Binding surface and stepwise mutation of a nanobody against an Ideonella DUF1801 domain-containing protein

The surface covered by the binder is a mixed patch of aromatic rings, prolines and a few charged or polar side chains, contributed by helices, strands and the loops between them. It belongs to a DUF1801 domain-containing protein from Ideonella, and the binder is a 120-residue nanobody that reaches it mainly through its three CDR loops. The structures and the changes in binding reported here were all computed, not measured, and whether any of these designs binds in reality is unknown. Both chains are numbered sequentially, without an antibody numbering scheme.

Target sequence: MDEGAAAVQAWIEDWPDAAVRQRLRDIRALLQRCVPDGQERLSYRMPTMFRGGVVLHYAAFQQHIGLYPPVRDAALRARLAPWAGPKGNLQLRHDQPLPMDLIEAVVRARLAEQRR

Starting nanobody: QVKLQQSGGGLVQPGGSLRLSCAASESDLDVISTGWYRQAPGNQRELVATIMGTYYKNYADSVKGRFTISRDNAKNTVYLQMNNLEPGDTAVYYCNLFTFDPDGGIESYWGQGTQVTVSS

In silico complex, binder last:
Amino acid sequence: MDEGAAAVQAWIEDWPDAAVRQRLRDIRALLQRCVPDGQERLSYRMPTMFRGGVVLHYAAFQQHIGLYPPVRDAALRARLAPWAGPKGNLQLRHDQPLPMDLIEAVVRARLAEQRR
Amino acid sequence: QVKLQQSGGGLVQPGGSLRLSCAASESDLDVISTGWYRQAPGNQRELVATIMGTYYKNYADSVKGRFTISRDNAKNTVYLQMNNLEPGDTAVYYCNLFTFDPDGGIESYWGQGTQVTVSS
């Protein structure tokens, strides 16, 4: 029994808005596919995927889902600019389509940054 | 560096109310989550309430229905409204803040603590 994964599951399923819960489930599934050997737990009160270090924190807020930390790759950061908050973390608004292809690129860039 | 300044607290009778405040020293913070913890003598620090941004709130079972957490983003201040206080609520209360900083990642900050005493 993985207590970290159970805590992440409970966090997501306790979120009050059903559409946001589904977005969180979709992001979680993407992370699980990209990081099959990763570990999940809550960190800083946010669902988090680990592999050695943090791959990605993700959490819902009133108007968006936040992803932390930003990628370092300059070209990818430029592509992500429409979704970036003032400090570079991603803010994926609930009233817009979830850019799953770009989120996957974020996850893969984060994994590559950890191997360096 | 972010500093958290706590205010409120004090001595009240059972059934009374108090409002705790916790103000962050910097105005342009990317706040992920704030929370209140408490620690009575001889006990471990325990979670009382948390809020993600200004929206998603969670409470310990022992305070549900009596305490309300809220956050004023414009003032970078989190509040804990404590109603119908009981002697078991006597503790030092600490606020906690998680922020995002691009250079340092996610940082954790704690207030200095404020005493709440509920006794007749």

On the target, W11, D14, W15 and P16 lie at one side of the patch, Y44, R45, M46, H57, F61 and Y68 fill its middle, and P70, K87 and N89 form the other side. In the starting model, CDR2 residues M52, Y55 and Y56 covered the tryptophan side. CDR1 residue S33, framework residue Y37 and CDR3 residue N96 hydrogen-bonded to target R45. The rest of CDR3 lay over Y44, Y68 and K87, where CDR1 residue D30 also made contact. Each step below was compared with the current lead.

Step 1. The CDR3 double mutation F98I/F100R left predicted binding essentially unchanged, and the starting design remained the current lead. F98 had packed against target Y44 and R45, and I98 kept only Y44. F100 had lain against Y68, P70, K87 and N89; R100 lost P70 but formed a hydrogen bond to Y68. These losses and gains may have roughly offset each other.

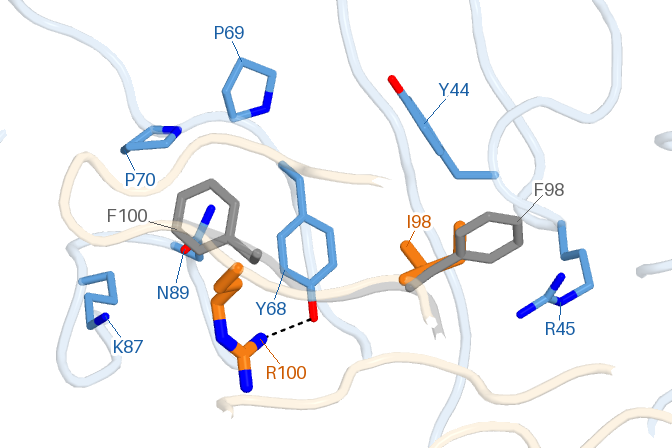
Close-up of F98I/F100R, with the old side chains in gray, the new ones in orange and target residues including Y44, R45, Y68 and K87 in blue. These views use one predicted model apiece and draw its polar contacts as dashes; some don't hold up in repeat predictions, and the text doesn't count them.

Step 2. With F98V/I106V, also in CDR3, predicted binding was improved, and both mutations were carried forward. V98 kept its contact with target Y44 but gave up R45. Residue 106 exchanged H57 for M46 and Y68, stayed on Y44, and added a backbone hydrogen bond to Y44. A compact nonpolar side chain plausibly suits this greasy pocket, though the two mutations were not separated.

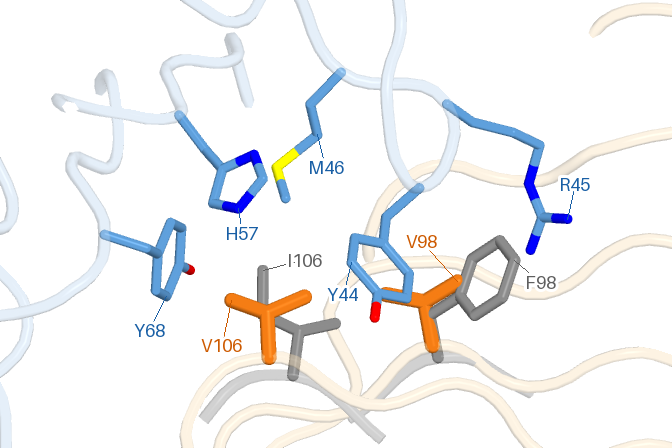
Close-up of F98V/I106V near target residues Y44, R45, M46, H57 and Y68.

Step 3. G35F in CDR1 was combined with P102F in CDR3, and the pair ranked far lower than the current lead, which was retained. G35 had made only marginal contact with target R45, while P102 had packed on K87. The model with both phenylalanines was too uncertain to read contacts from. Added bulk at both sites may have been hard to fit.

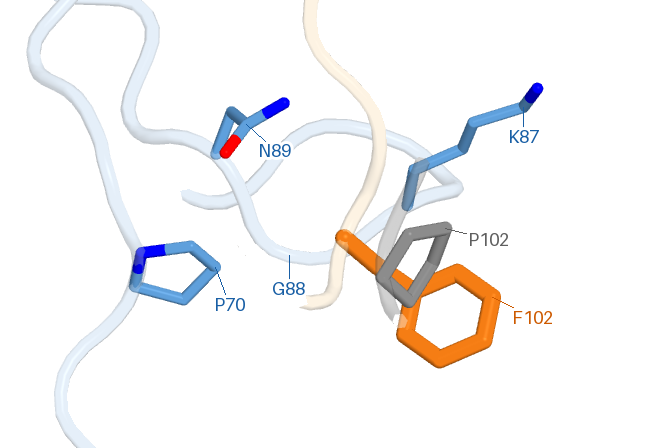
Close-up of P102F near target residues P70, K87, G88 and N89.

Step 4. V98Q/P102Q greatly reduced predicted binding, so neither mutation was kept. Q98 lost the steady contact V98 had made with target Y44, and Q102 only grazed P70 and K87. The binder also shifted: S33 and Y37 lost their hydrogen bonds to R45, while Y55, Y56 and N58 picked up scattered new contacts. A polar side chain is probably a poor replacement for valine against the ring of Y44.

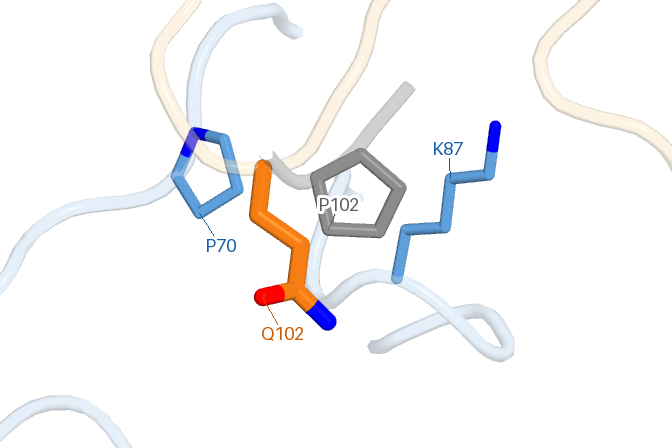
Close-up of P102Q near target residues P70 and K87.

Step 5. T34W in CDR1 and V106Y in CDR3 were introduced together, and predicted binding was strongly reduced; the lead did not change. T34 had sat at the edge of target R45, and V106 had been nestled among Y44, M46 and Y68. No reliable placement emerged for either new side chain. Both are much larger than the originals, which may be why they were poorly accommodated.

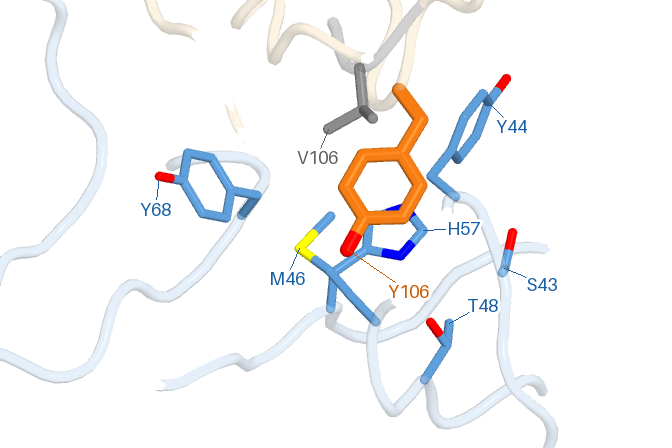
Close-up of V106Y, laid onto the earlier design's pose, near target residues including Y44, M46, H57 and Y68.

Step 6. The CDR1 pair D30P/T34L ranked far lower and was dropped. In the current lead D30 packed on target K87, whereas T34 made little contact with R45. The altered interface could not be modelled with confidence. Proline removes the negative charge that faced the positive K87, a likely part of the cost, although T34L may have contributed.

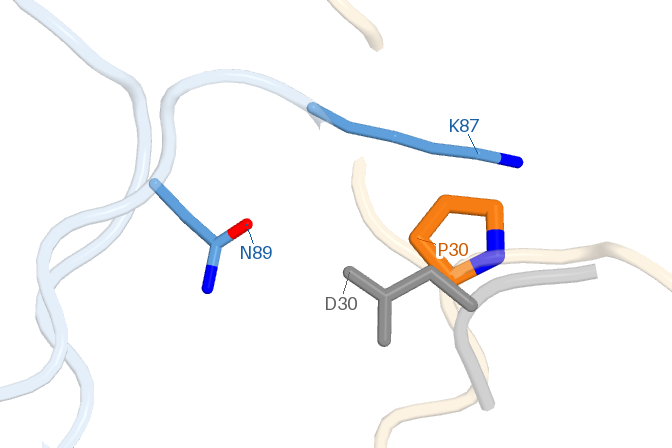
Close-up of D30P, laid onto the earlier design's pose, near target residues K87 and N89.

Step 7. T34E in CDR1, paired with Y56I in CDR2, caused a large reduction in predicted binding, and the lead stood. Y56 had hydrogen-bonded to target W15 and packed on W15, P16 and F61. I56 kept W15 and P16 but lost the hydrogen bond and F61, while E34 found no lasting partner. Isoleucine has no hydroxyl to replace the one lost, which may account for part of the drop.

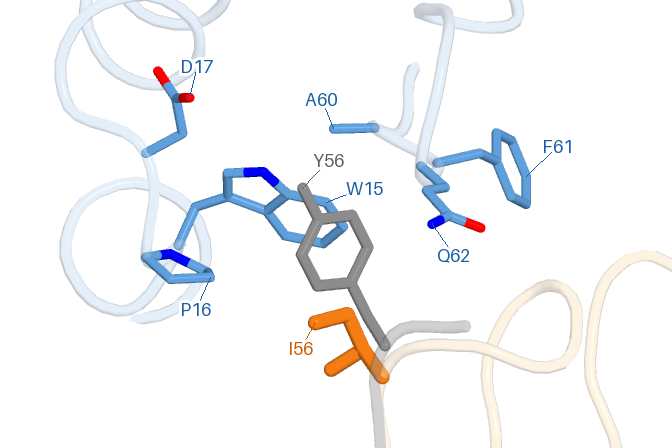
Close-up of Y56I near target residues including W15, P16, F61 and Q62.

Step 8. For Y56M/F100Q, spanning CDR2 and CDR3, predicted binding was again much reduced, and neither mutation was adopted. Y56 had held target W15, P16 and F61, and F100 had covered Y68, P70, K87 and N89. The predicted pose was not dependable enough to show what replaced these contacts. Two substantial aromatic side chains were lost at once, so the harm cannot be assigned to either.

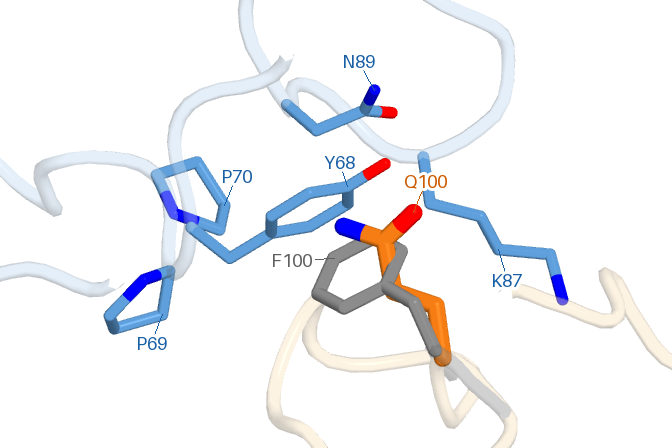
Close-up of F100Q near target residues Y68, P69, P70, K87 and N89.

Step 9. V98E/P102V, both in CDR3, ranked far below the current lead, which was left as it was. V98 had packed on target Y44 and P102 on K87, and neither contact could be followed with confidence in the variant. A charged glutamate is an unlikely substitute for a nonpolar valine beside an aromatic ring, but the change at 102 may also have mattered.

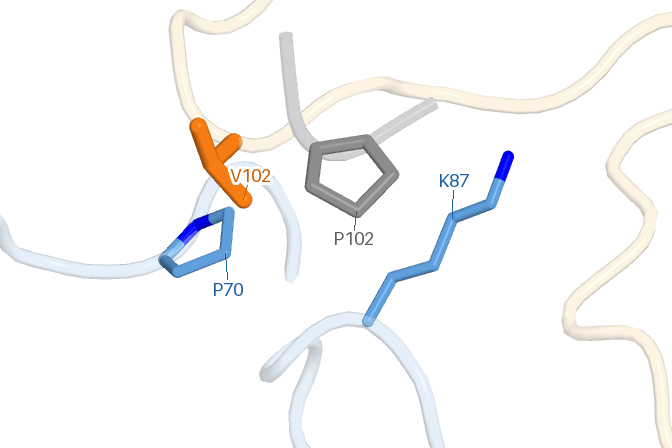
Close-up of P102V near target residues P70 and K87.

Step 10. G53T/Y55F altered two CDR2 positions, and predicted binding fell by a large margin; both were discarded. G53 had just touched target F61, and Y55 had packed on Q62. Y55F removes only a hydroxyl, and no hydrogen bond from it had been seen. With an unreliable variant pose, the contacts do not explain the size of the drop.

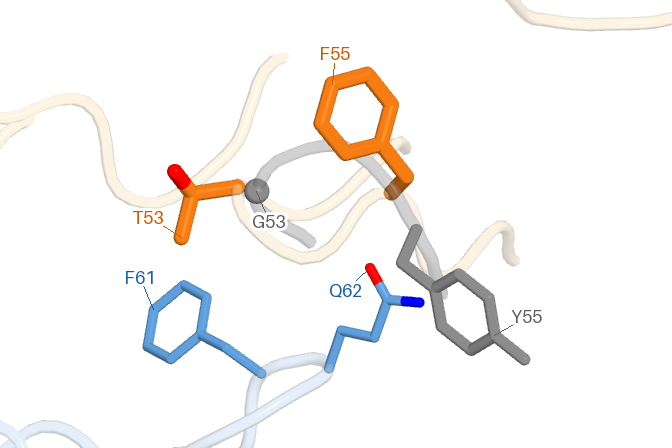
Close-up of G53T/Y55F, laid onto the earlier design's pose, near target residues F61 and Q62.

Step 11. D30H and S33L, both in CDR1, together brought much lower predicted binding, leaving the lead in place. D30 had packed on target K87, and S33 had hydrogen-bonded to R45. The new arrangement was not predicted with confidence. Histidine lacks aspartate's negative charge and leucine's side chain cannot hydrogen-bond, so both arginine and lysine probably lost a suitable partner.

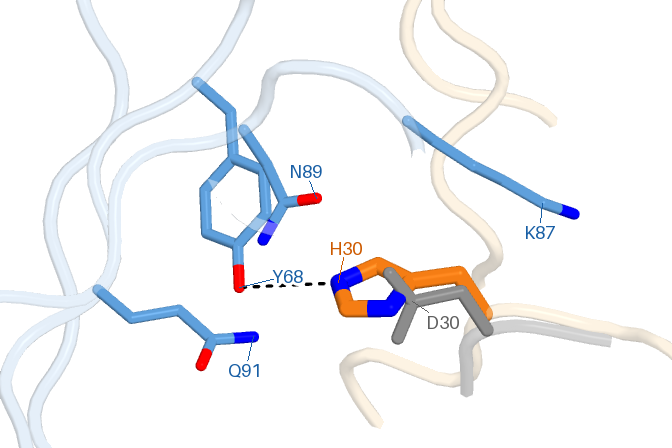
Close-up of D30H near target residues Y68, K87, N89 and Q91.

Step 12. The CDR3 pair F100L/E107N ranked higher than the current lead, and both mutations were carried forward. L100 retained target Y68 and K87 but released P70 and N89, while residue 107 stayed at the margin of Y44 before and after. Several packing contacts by D30, M52 and P102 also dropped out. The contact changes therefore do not explain the gain, nor show which mutation produced it.

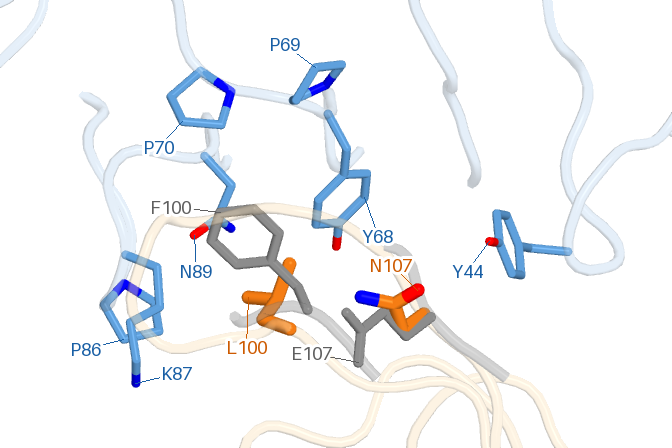
Close-up of F100L/E107N near target residues including Y44, Y68, P70, K87 and N89.

Step 13. Y55K/N58Y in CDR2 ranked far lower, and the lead was unchanged. Y55 had packed on target Q62, and N58 had lightly touched D14. No trustworthy pose was obtained for the variant, so the fate of those contacts is unknown, and they offer no clear reason for so large a drop.

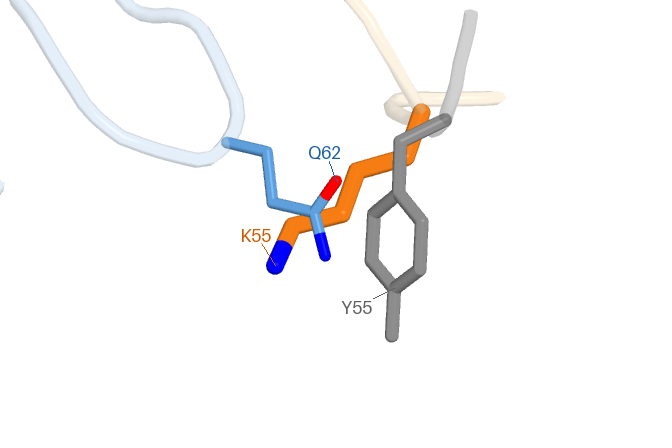
Close-up of Y55K, laid onto the earlier design's pose, near target residue Q62.

Step 14. G53N in CDR2 and S108P in CDR3 sharply reduced predicted binding as a pair and were not kept. Locally little seemed wrong: N53 gained packing on target F61, and P108 still packed on Y44. Elsewhere, however, S33 lost its hydrogen bonds to R45, and V106 lost its backbone hydrogen bond to Y44. Those polar losses are a plausible reason for the lower rank.

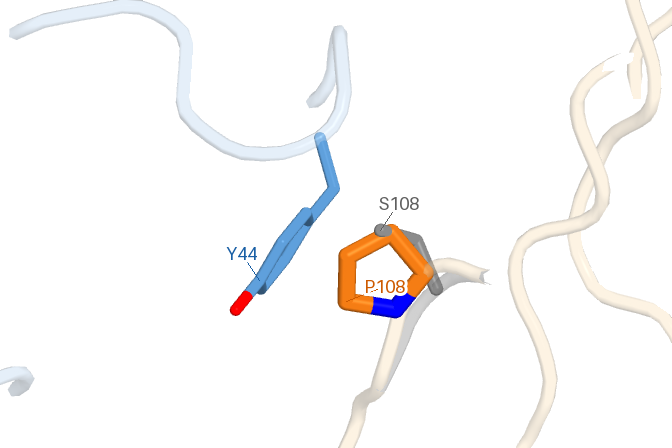
Close-up of S108P near target residue Y44.

Step 15. S33G in CDR1 with Y56W in CDR2 led to a large fall in predicted binding, and the lead was retained. S33 had hydrogen-bonded to target R45 through both backbone and side chain; G33 made no steady contact. W56 moved onto W11, D14 and W15, leaving P16, F61 and Q62. Y37 and N96 also lost their hydrogen bonds to R45. Glycine has no hydroxyl, so weaker polar support for this arginine is a likely factor.

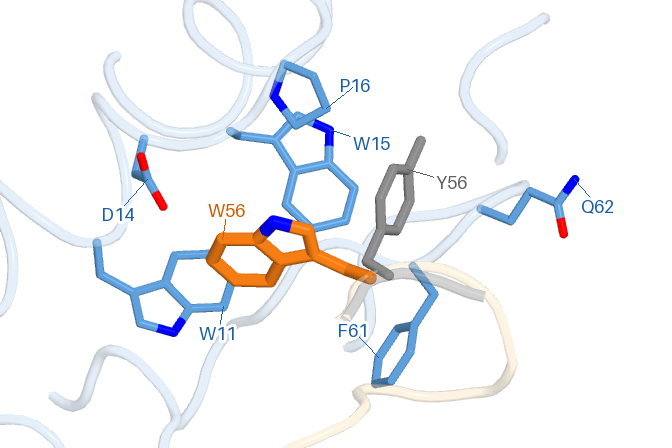
Close-up of Y56W near target residues including W11, D14, W15, P16 and F61.

Step 16. V31I in CDR1 and D101L in CDR3 improved predicted binding, and both entered the lead. Residue 31 made no steady target contact before or after, and residue 101 only brushed K87 in both forms. M52 gained packing on target W15 and L100 on N89, while V106 lost its backbone hydrogen bond to Y44. Direct contacts at the mutated sites leave the improvement unexplained.

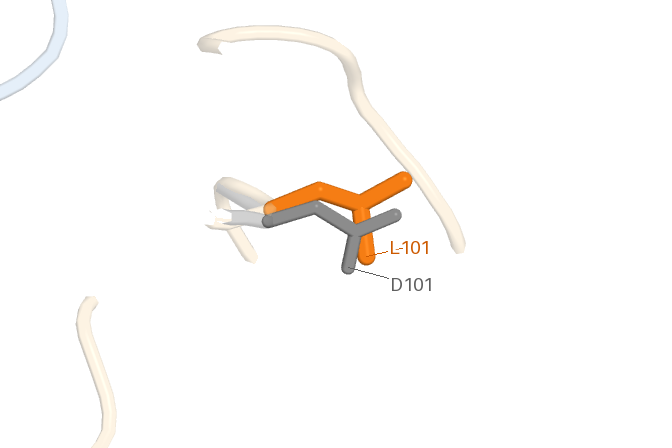
Close-up of D101L, with no target residue close enough to be drawn.

Step 17. D30F in CDR1 and T50I in CDR2 ranked far lower together, and neither was accepted. D30 had formed a salt bridge with target K87; F30 packed on K87 and P86 instead. I50 gained packing on R45, but S33 lost its hydrogen bonds to that arginine. More packing did not compensate, perhaps because phenylalanine cannot replace aspartate's charge.

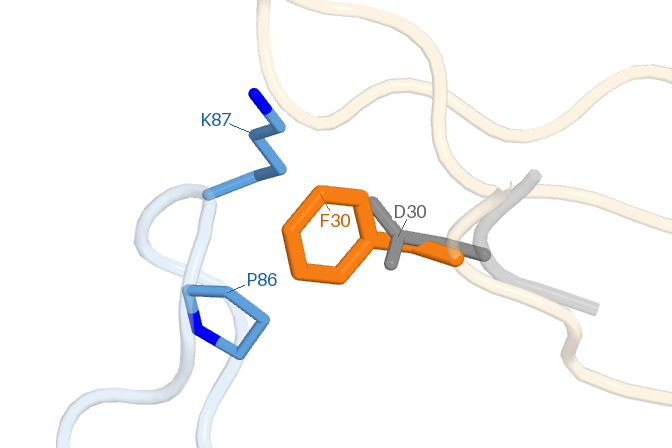
Close-up of D30F near target residues P86 and K87.

The best design overall was the lead from step 16, which carries V31I/F98V/F100L/D101L/I106V/E107N and ranked far higher than the start in predicted binding.

Final nanobody: QVKLQQSGGGLVQPGGSLRLSCAASESDLDIISTGWYRQAPGNQRELVATIMGTYYKNYADSVKGRFTISRDNAKNTVYLQMNNLEPGDTAVYYCNLVTLLPDGGVNSYWGQGTQVTVSS

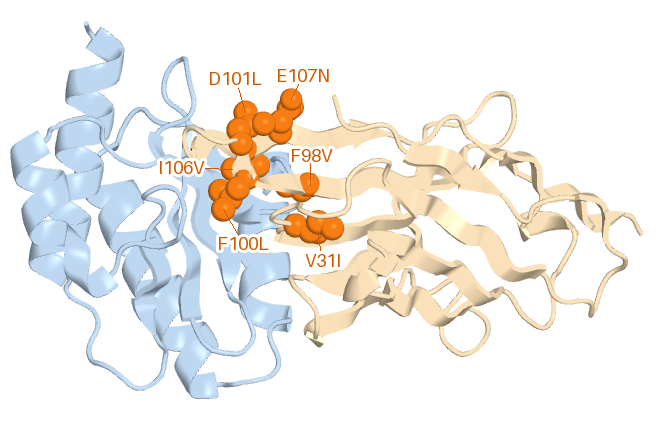
The whole final complex, with the target in pale blue, the binder in pale orange and the side chains that differ from the start as orange spheres.

What this target wants from a binder, as far as the predictions show, is a nonpolar CDR3 surface framed by well-placed polar groups. Against target Y44, M46, H57 and Y68, they favor small nonpolar side chains: valine at binder positions 98 and 106, with leucine at 100 reaching Y68, K87 and N89. Glutamine or glutamate at 98 and tyrosine at 106 appeared only in pairs that ranked far lower.

Target R45 is best met by hydrogen bonds from S33, Y37 and N96, and K87 by the negative charge of D30. Every pair that replaced D30 or S33 ranked far lower, even when packing was gained. On the tryptophan side, M52, Y55 and Y56 cover W11, W15, P16, F61 and Q62. Tyrosine is the safer choice at 55 and 56, since no pair that replaced either one held its rank.

The predictions also advise against changing T34 or P102, although their own contacts are too slight to say why. Nearly all of this evidence comes from paired mutations, so each preference for a single position remains provisional. The gains that came with E107N, V31I and D101L are a reminder that a contact list does not capture everything behind a predicted improvement.